# Minibinder mutations against a lipocalin-like protein from Pedobacter

Target, a lipocalin-like protein from Pedobacter: MSYKLYMILLGFSLLFACKQSLRTEEIEGKWLYQKVEFLRQNPIIITEGEELKADEPYVVFEKSGKAKIVSSGKILSEGTFVLDGDIIRYEEVLPDGQKRAIPFLVKELNAQKLVFETMDQDTKRITAKKIKF

Starting binder: SLSERERARLERALERLPVLREAFERFRRANPELSEEELRAEFYEIALRYEYRGILSAADAAQQ

Predicted structure:
Amino acid sequence: MSYKLYMILLGFSLLFACKQSLRTEEIEGKWLYQKVEFLRQNPIIITEGEELKADEPYVVFEKSGKAKIVSSGKILSEGTFVLDGDIIRYEEVLPDGQKRAIPFLVKELNAQKLVFETMDQDTKRITAKKIKF
Amino acid sequence: SLSERERARLERALERLPVLREAFERFRRANPELSEEELRAEFYEIALRYEYRGILSAADAAQQ
């Protein structure tokens, strides 16, 4: 009897573990893009492989709350972020000091992989892997 | 000015992405004094921002 109750309780605990919010220590780091999917296109357009490798696009989330997006060694975007449940609320700072909010919905996150979608009319899904630095 | 790789990269993006083509045409109309080569060089970073940042706004399309 006791082992059956233990197995039921263990299973129940696993279900609750699937609903956790993002934490800064999970997101901080450098994330190299592996795939970009343009989900609003028909057919869906995918950038991956050698074309994407040539650009080497990545996003960095710093412990300080700073973030930047880089491609081919050029800064495309920089600003700050805060976490809101499963959303990264990126606030881009433009050269003139104006700010622009860009929410990223996180679809998957573990120690090596980040998948997020841009929450706009041209929804893109970005699959990235964690790299050192 | 754009390298050969950057030009080819931009041309592929414009061929594949209708939203980016529309933005480029608006950019061309806003800058009638620029040559085709100058338009592409100025527009290249806007195109990369669209592809890797995920948002293309009217401000991005009209100004750098």

Every structure and effect described here is a computed prediction, with no laboratory measurement behind it.

## Helical contacts and adjoining loops

Mutant 1 combines R49→K and D60→E in the starting binder. R49, in helix 3, packs against target L76, and D60, in helix 4, forms a salt bridge with target R100. The predicted effect is strongly negative. Although both mutations preserve charge, no reliable binding pose emerges, so contacts cannot explain the loss.

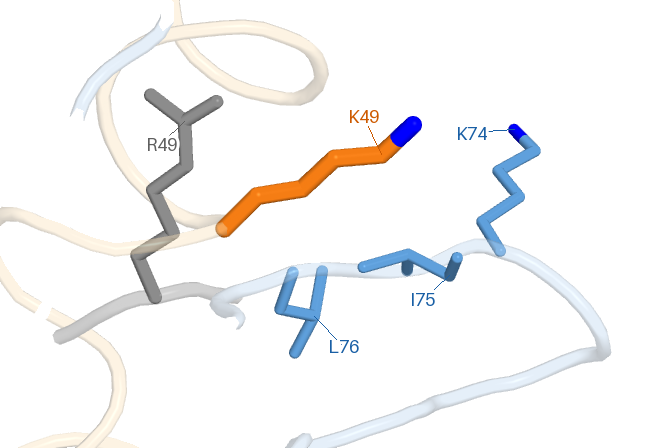
R49→K overlaid on the earlier pose near target K74, I75 and L76, with the old side chain gray, the new one orange and target residues blue. In every panel, a dashed line is a polar contact in that particular model; only those that persist from model to model count as bonds in the text.

Mutant 2 carries E51→D and R53→Y. Binder E51, in helix 3, rests on target F38. Loop residue R53 packs against target I69, S77 and I102 and pairs with E92, but lies near the like charge of R100. Computed binding goes down sharply, and the mutant's placement is uncertain. A shorter reach at 51 or a rigid, uncharged ring at 53 could be responsible.

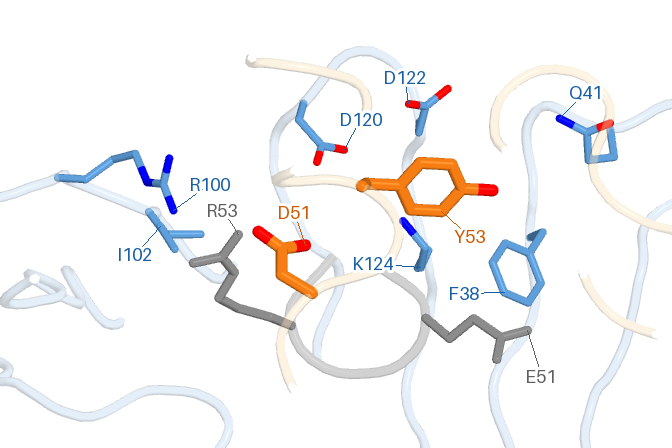
R53→Y and E51→D overlaid on the earlier pose, with target F38, R100, I102 and K124.

Mutant 3 pairs R5→K with L17→F. Binder R5, in helix 1, forms a salt bridge with target D55, while loop residue L17 contacts target F38 and I45. The pair is predicted to be highly deleterious and yields no dependable complex. Phenylalanine may crowd that hydrophobic patch, or lysine may reach the aspartate less well.

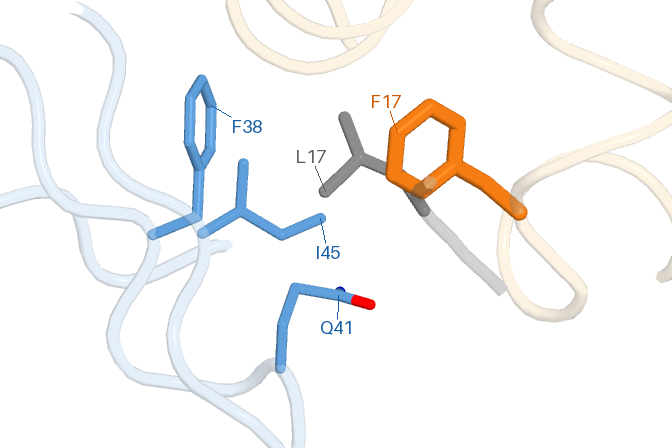
L17→F beside target F38, Q41 and I45.

Mutant 4 introduces R5→N and Y52→Q. R5 again gives up its place opposite target D55. Binder Y52, in helix 3, packs among target Y33, V36, D55, P57, S71 and L76, and hydrogen bonds to D55 and, through its backbone, to Y33. Computed binding falls steeply, with no trustworthy pose. Losing a charge and a broad nonpolar surface together is a plausible cause.

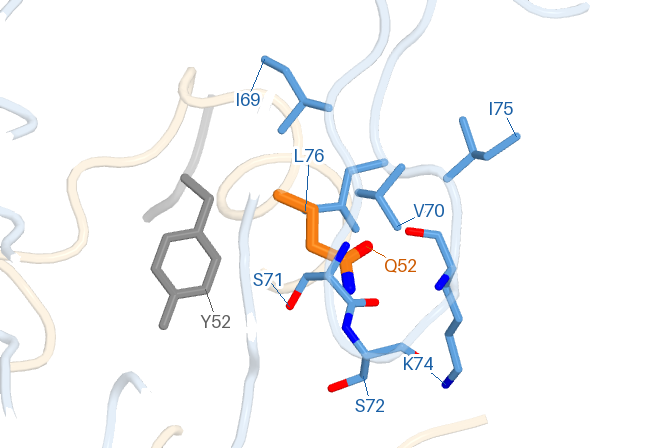
Y52→Q overlaid on the earlier pose, with target I69, S71 and L76.

## The loop at position 53

Mutant 5 makes V19→A and R53→G. Binder V19, in helix 2, only grazes target D122, whereas R53 lies across target I69 and I102, between E92 and R100. The predicted effect is positive, and this design becomes the running best, carrying both mutations forward.

A19 still grazes D122, and G53 lightly touches target I69, I102, F104, T118, K124 and I126. Binder Y52 gains contact with target L52, while binder Y50 stops packing on target K124. Glycine may let the loop settle and relieve repulsion from R100, outweighing the lost salt bridge, although its effect is not separated from that of A19.

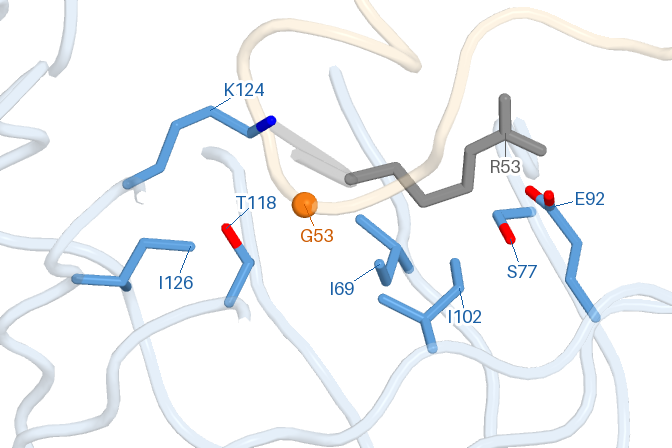
R53→G among target I69, E92, I102, K124 and I126.

Mutant 6 adds R12→N and G53→D to the running best. Binder R12, in helix 1, pairs with target E51, and G53 skims a largely hydrophobic patch. Computed binding drops heavily, and no pose is well defined. The mutant removes a salt-bridge partner and may also force a carboxylate into nonpolar surroundings.

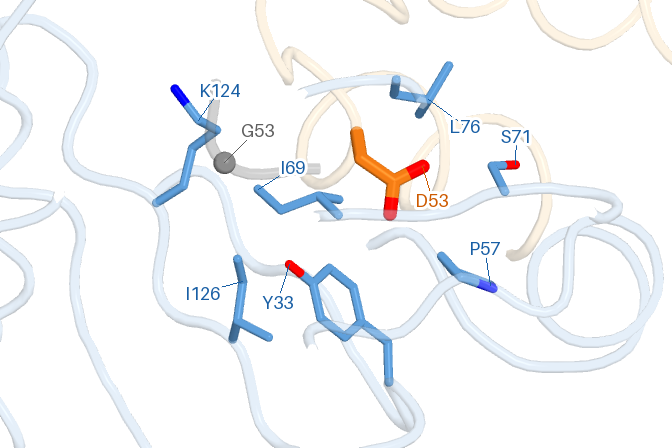
G53→D overlaid on the earlier pose, with target I69, K124 and I126.

## Position 52 and its neighbors

Mutant 7 carries Y50→M and Y52→F. Binder Y50, in helix 3, packs on target F38 and D122, hydrogen bonds to D122, and bonds through its backbone to K124. Y52 occupies its site between target Y33, D55 and L76. The predicted effect is large and negative. M50 makes only glancing contacts, while F52 keeps the packing but loses the hydrogen bonds to Y33 and D55. Weaker anchoring at either position could account for the decline.

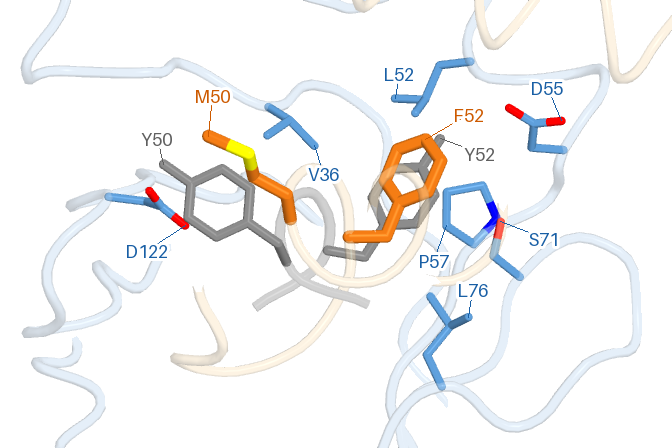
Y52→F and Y50→M, with target V36, D55, P57, L76 and D122.

Mutant 8 combines R49→V and Y52→L. Binder R49 packs on target L76 and hydrogen bonds to its backbone, and Y52 makes the contacts already described. The combination is predicted to be neutral, so the running best stands.

V49 still touches L76. L52 keeps the backbone bond to target Y33 and packs on Y33, P57 and I69, without bonding to D55. Elsewhere, binder E45 gains a salt bridge with target K74, and binder R9 trades its salt bridge with target E51 for a bond to that residue's backbone. The tyrosine hydroxyl thus seems dispensable here, perhaps because other contacts compensate.

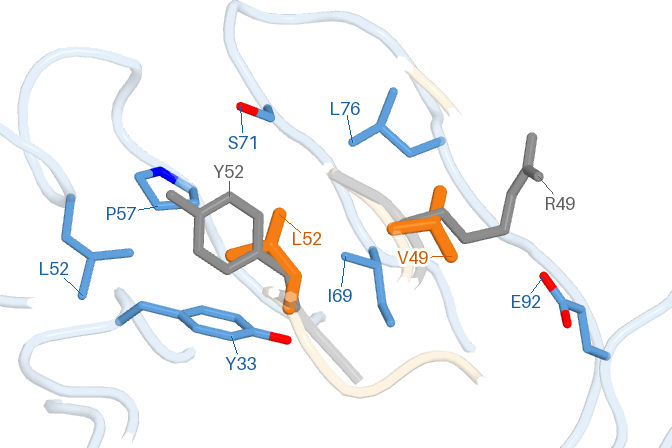
Y52→L and R49→V, with target Y33, P57, I69 and L76.

Mutant 9 introduces R5→L and Y52→W. Binder R5 touches target A54 and pairs with D55, the same aspartate that Y52 bonds to. Computed binding goes far down, and the binder finds no convincing position. Leucine cannot form the salt bridge, and tryptophan may be too large for the tyrosine's site.

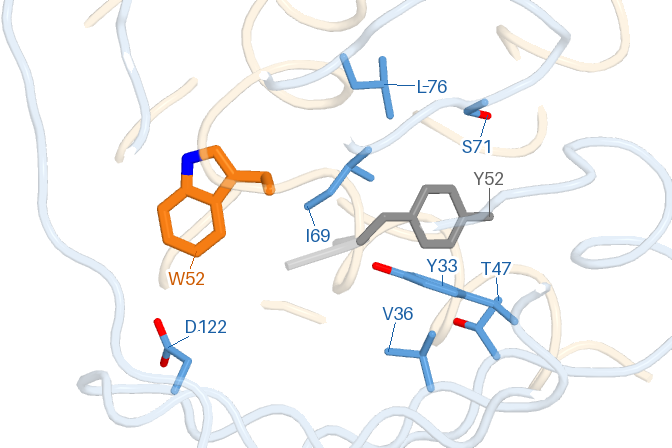
Y52→W overlaid on the earlier pose, with target Y33, V36, S71 and L76.

Mutant 10 joins Y52→N to I55→G, changing the tyrosine beside target Y33 and a binder loop residue that packs on target R100 and I102. This pair is predicted to be strongly deleterious. N52 keeps the backbone bond to Y33 but packs only on Y33 and L76, and G55 exchanges its packing for a backbone bond to target E92. Binder R9 also loses its salt bridge with target E51. Reduced nonpolar contact probably contributes.

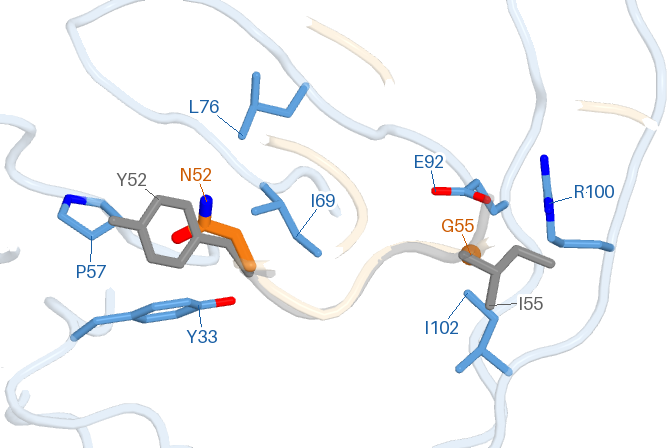
Y52→N and I55→G, with target Y33, L76, E92, R100 and I102.

Mutant 11 makes Y52→I and I55→G, again replacing the residues that face target Y33 and I102. The predicted effect is negative, though less severe than in mutant 10. I52 packs on target Y33, P57, I69 and L76, and the G55 backbone bonds to target R100 and D120. Because the two mutants differ only at 52, the comparison favors isoleucine over asparagine, probably for its greater nonpolar surface.

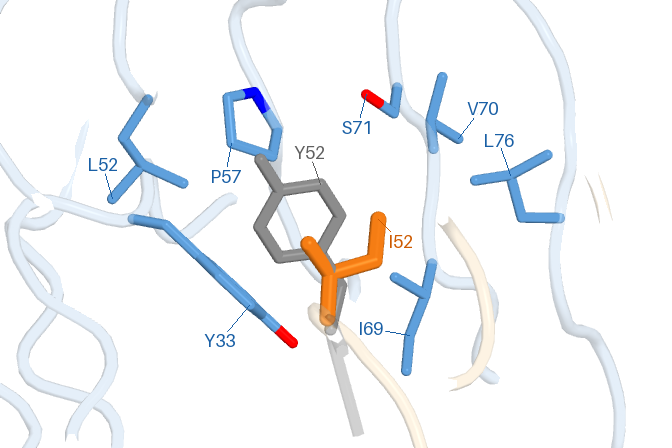
Y52→I among target Y33, P57, I69 and L76.

## Helix 3 and the flanking contacts

Mutant 12 carries R49→K and I55→A. Binder R49 contacts target L76, and I55 lies against target R100 and I102. Computed binding goes up, and both mutations enter the new running best.

K49 packs on target L76 and S77 and forms a salt bridge with E92, the former partner of binder R53. A55 touches target R100 and bonds through its backbone to E92. Binder E45 pairs with target K74, while binder R9 loses its salt bridge with target E51. K49 also appeared in mutant 1, so its value seems to depend on context: removing R53 may have freed E92 for it.

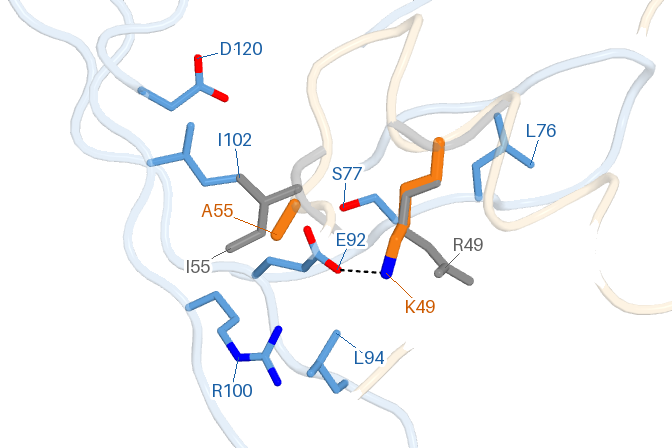
R49→K and I55→A, with target L76, S77, E92 and R100.

Mutant 13 pairs Y52→L with G53→H. Binder Y52 now packs on target Y33, V36, D55, P57 and S71, and G53 still skims I69, I102 and F104. A large negative effect is predicted. L52 packs only on Y33 and P57, while H53 presses on I69, I102 and F104 and hydrogen bonds to target E92. Leucine was tolerated in mutant 8, which casts suspicion on crowding by histidine despite its added contacts, although the backgrounds differ.

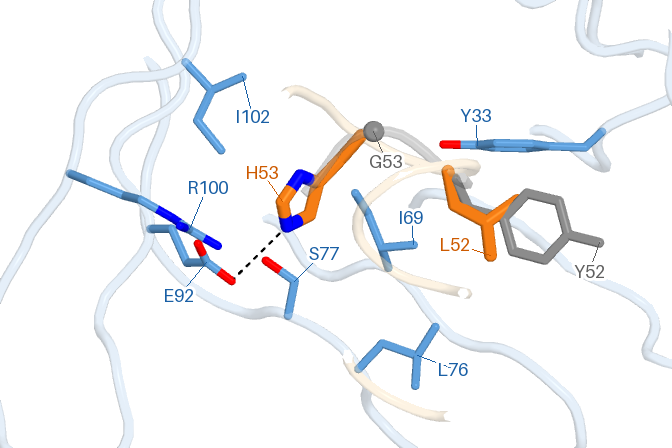
Y52→L and G53→H, with target Y33, I69, E92 and I102.

Mutant 14 combines R9→H and G53→E. Binder R9, in helix 1, packs on target E51 and pairs with D55, while G53 faces the patch around target I102. Computed binding declines sharply, leaving no credible pose. Histidine is shorter than arginine and mostly uncharged, and glutamate may be both crowded and repelled by target E92.

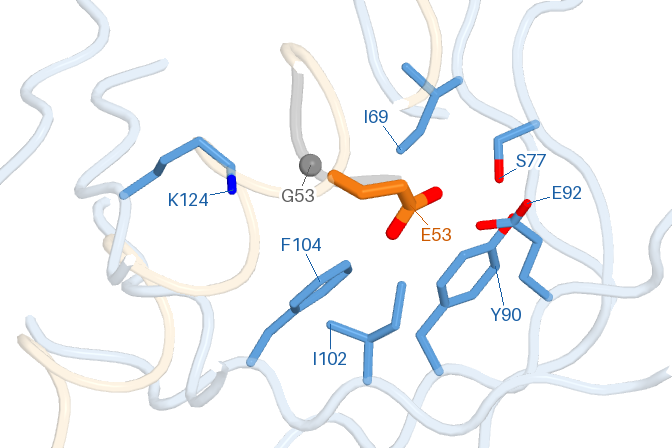
G53→E overlaid on the earlier pose, with target I69, E92, I102 and F104.

Mutant 15 introduces R9→F and Y50→P, replacing a binder arginine paired with target D55 and the tyrosine that contacts target F38, D122 and K124. The mutations are predicted to be severely deleterious, and the complex is poorly defined. Phenylalanine cannot pair with an acid, and proline may distort helix 3 as well as removing the tyrosine's contacts.

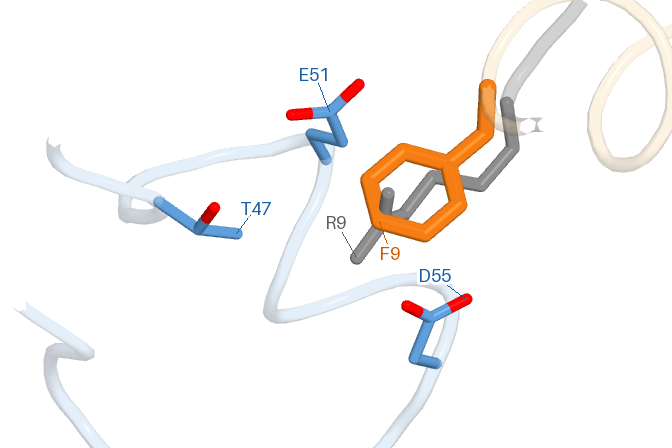
R9→F overlaid on the earlier pose, with target T47, E51 and D55.

Mutant 16 makes Y52→F and A59→L. Binder Y52 hydrogen bonds to target D55, whereas A59, in helix 4, has no consistent target contact. The predicted effect is strongly negative, with no reliable pose to inspect. As in mutant 7, the ring may sit poorly without its hydroxyl, but an indirect effect of L59 remains possible.

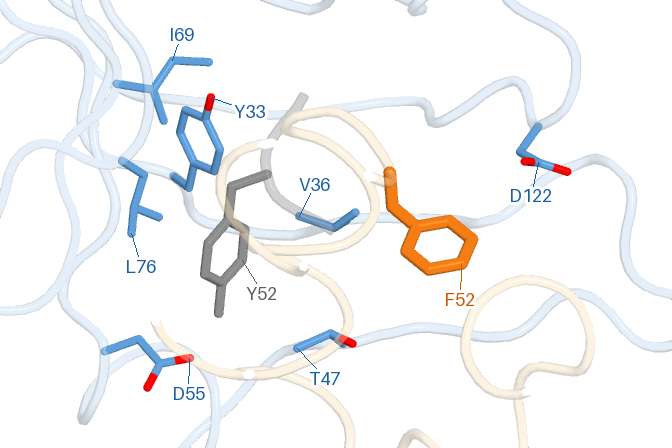
Y52→F overlaid on the earlier pose, with target Y33, V36, D55 and L76.

## The loop and helix 4 near target R100

Mutant 17 carries L56→S and D60→E. Binder loop residue L56 has no steady contact with the target, and D60 now only brushes target R100. The pair is predicted to be beneficial and is carried forward as the running best.

E60 packs on R100, forms a salt bridge with it and bonds to it through the backbone. S56 lightly touches target A101, I102, D120 and D122, while binder Y50 loses its backbone bond to target K124. Glutamate's extra reach may help, but the same mutation was part of mutant 1, so any benefit probably depends on the altered loop.

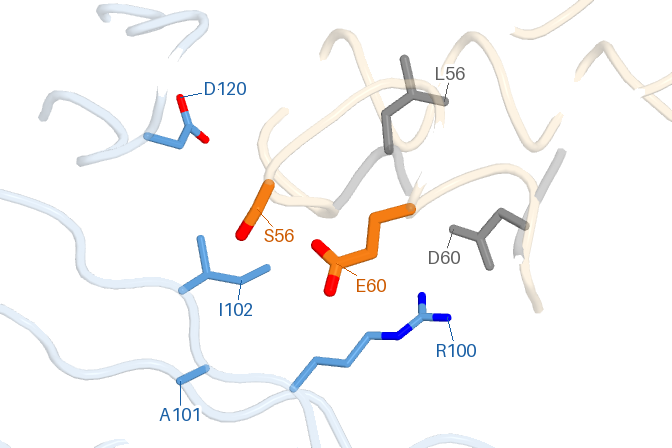
L56→S and D60→E, with the earlier binder overlaid on the new pose near target R100, A101, I102 and D120.

Mutant 18 combines S56→D and E60→F. Binder S56 lies near target D120 and D122, and E60 pairs with target R100. Computed binding goes down by a wide margin. D56 places a negative charge near both aspartates, and F60 makes no lasting target contact. Added repulsion and the lost salt bridge probably both contribute.

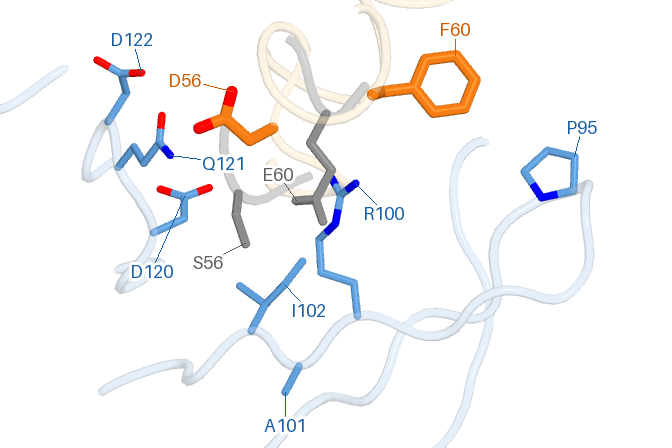
S56→D and E60→F, with target R100, D120 and D122.

## The complete interface

The best design overall is mutant 17, which differs from the start by V19→A, R49→K, R53→G, I55→A, L56→S and D60→E. Its predicted binding is far better than the starting binder's, and its interface is modelled with confidence.

Final binder: SLSERERARLERALERLPALREAFERFRRANPELSEEELRAEFYEIALKYEYGGASSAAEAAQQ

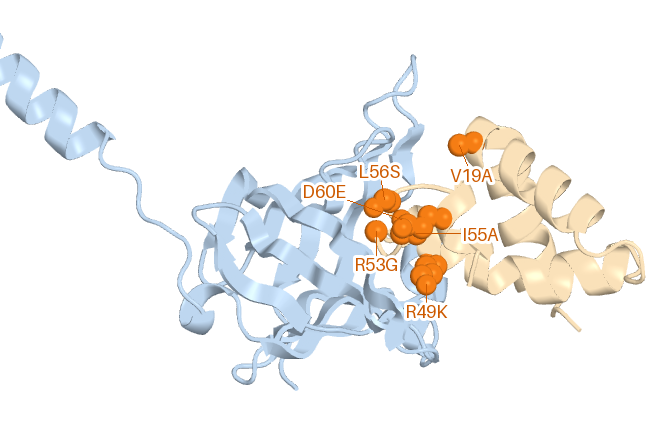
The whole final complex, with the target pale blue, the binder pale orange and the side chains that differ from the start as orange spheres.

## What this target wants from a binder

Because mutations came in pairs, preferences at single positions are inferences. The predictions favor two tyrosines in binder helix 3: Y50 against target F38 and D122, and Y52 between target Y33, P57 and L76, bonded to D55. Leucine at 52 is tolerated in one background only. Binder L17 and E51 add packing on target F38, and L48 on target L76.

Around this core, the predictions favor long, complementary charged side chains. Binder R5, R9 and R12 face target D55 and E51, while binder E45, K49 and E60 pair with target K74, E92 and R100, respectively. K49 and E60 are favored alongside a loop of small residues: G53, A55 and S56.

The predictions argue against replacing the helix 1 arginines or Y50, placing small polar residues, phenylalanine or tryptophan at 52, putting bulk or negative charge at 53, and bringing an acid close to target D120 and D122.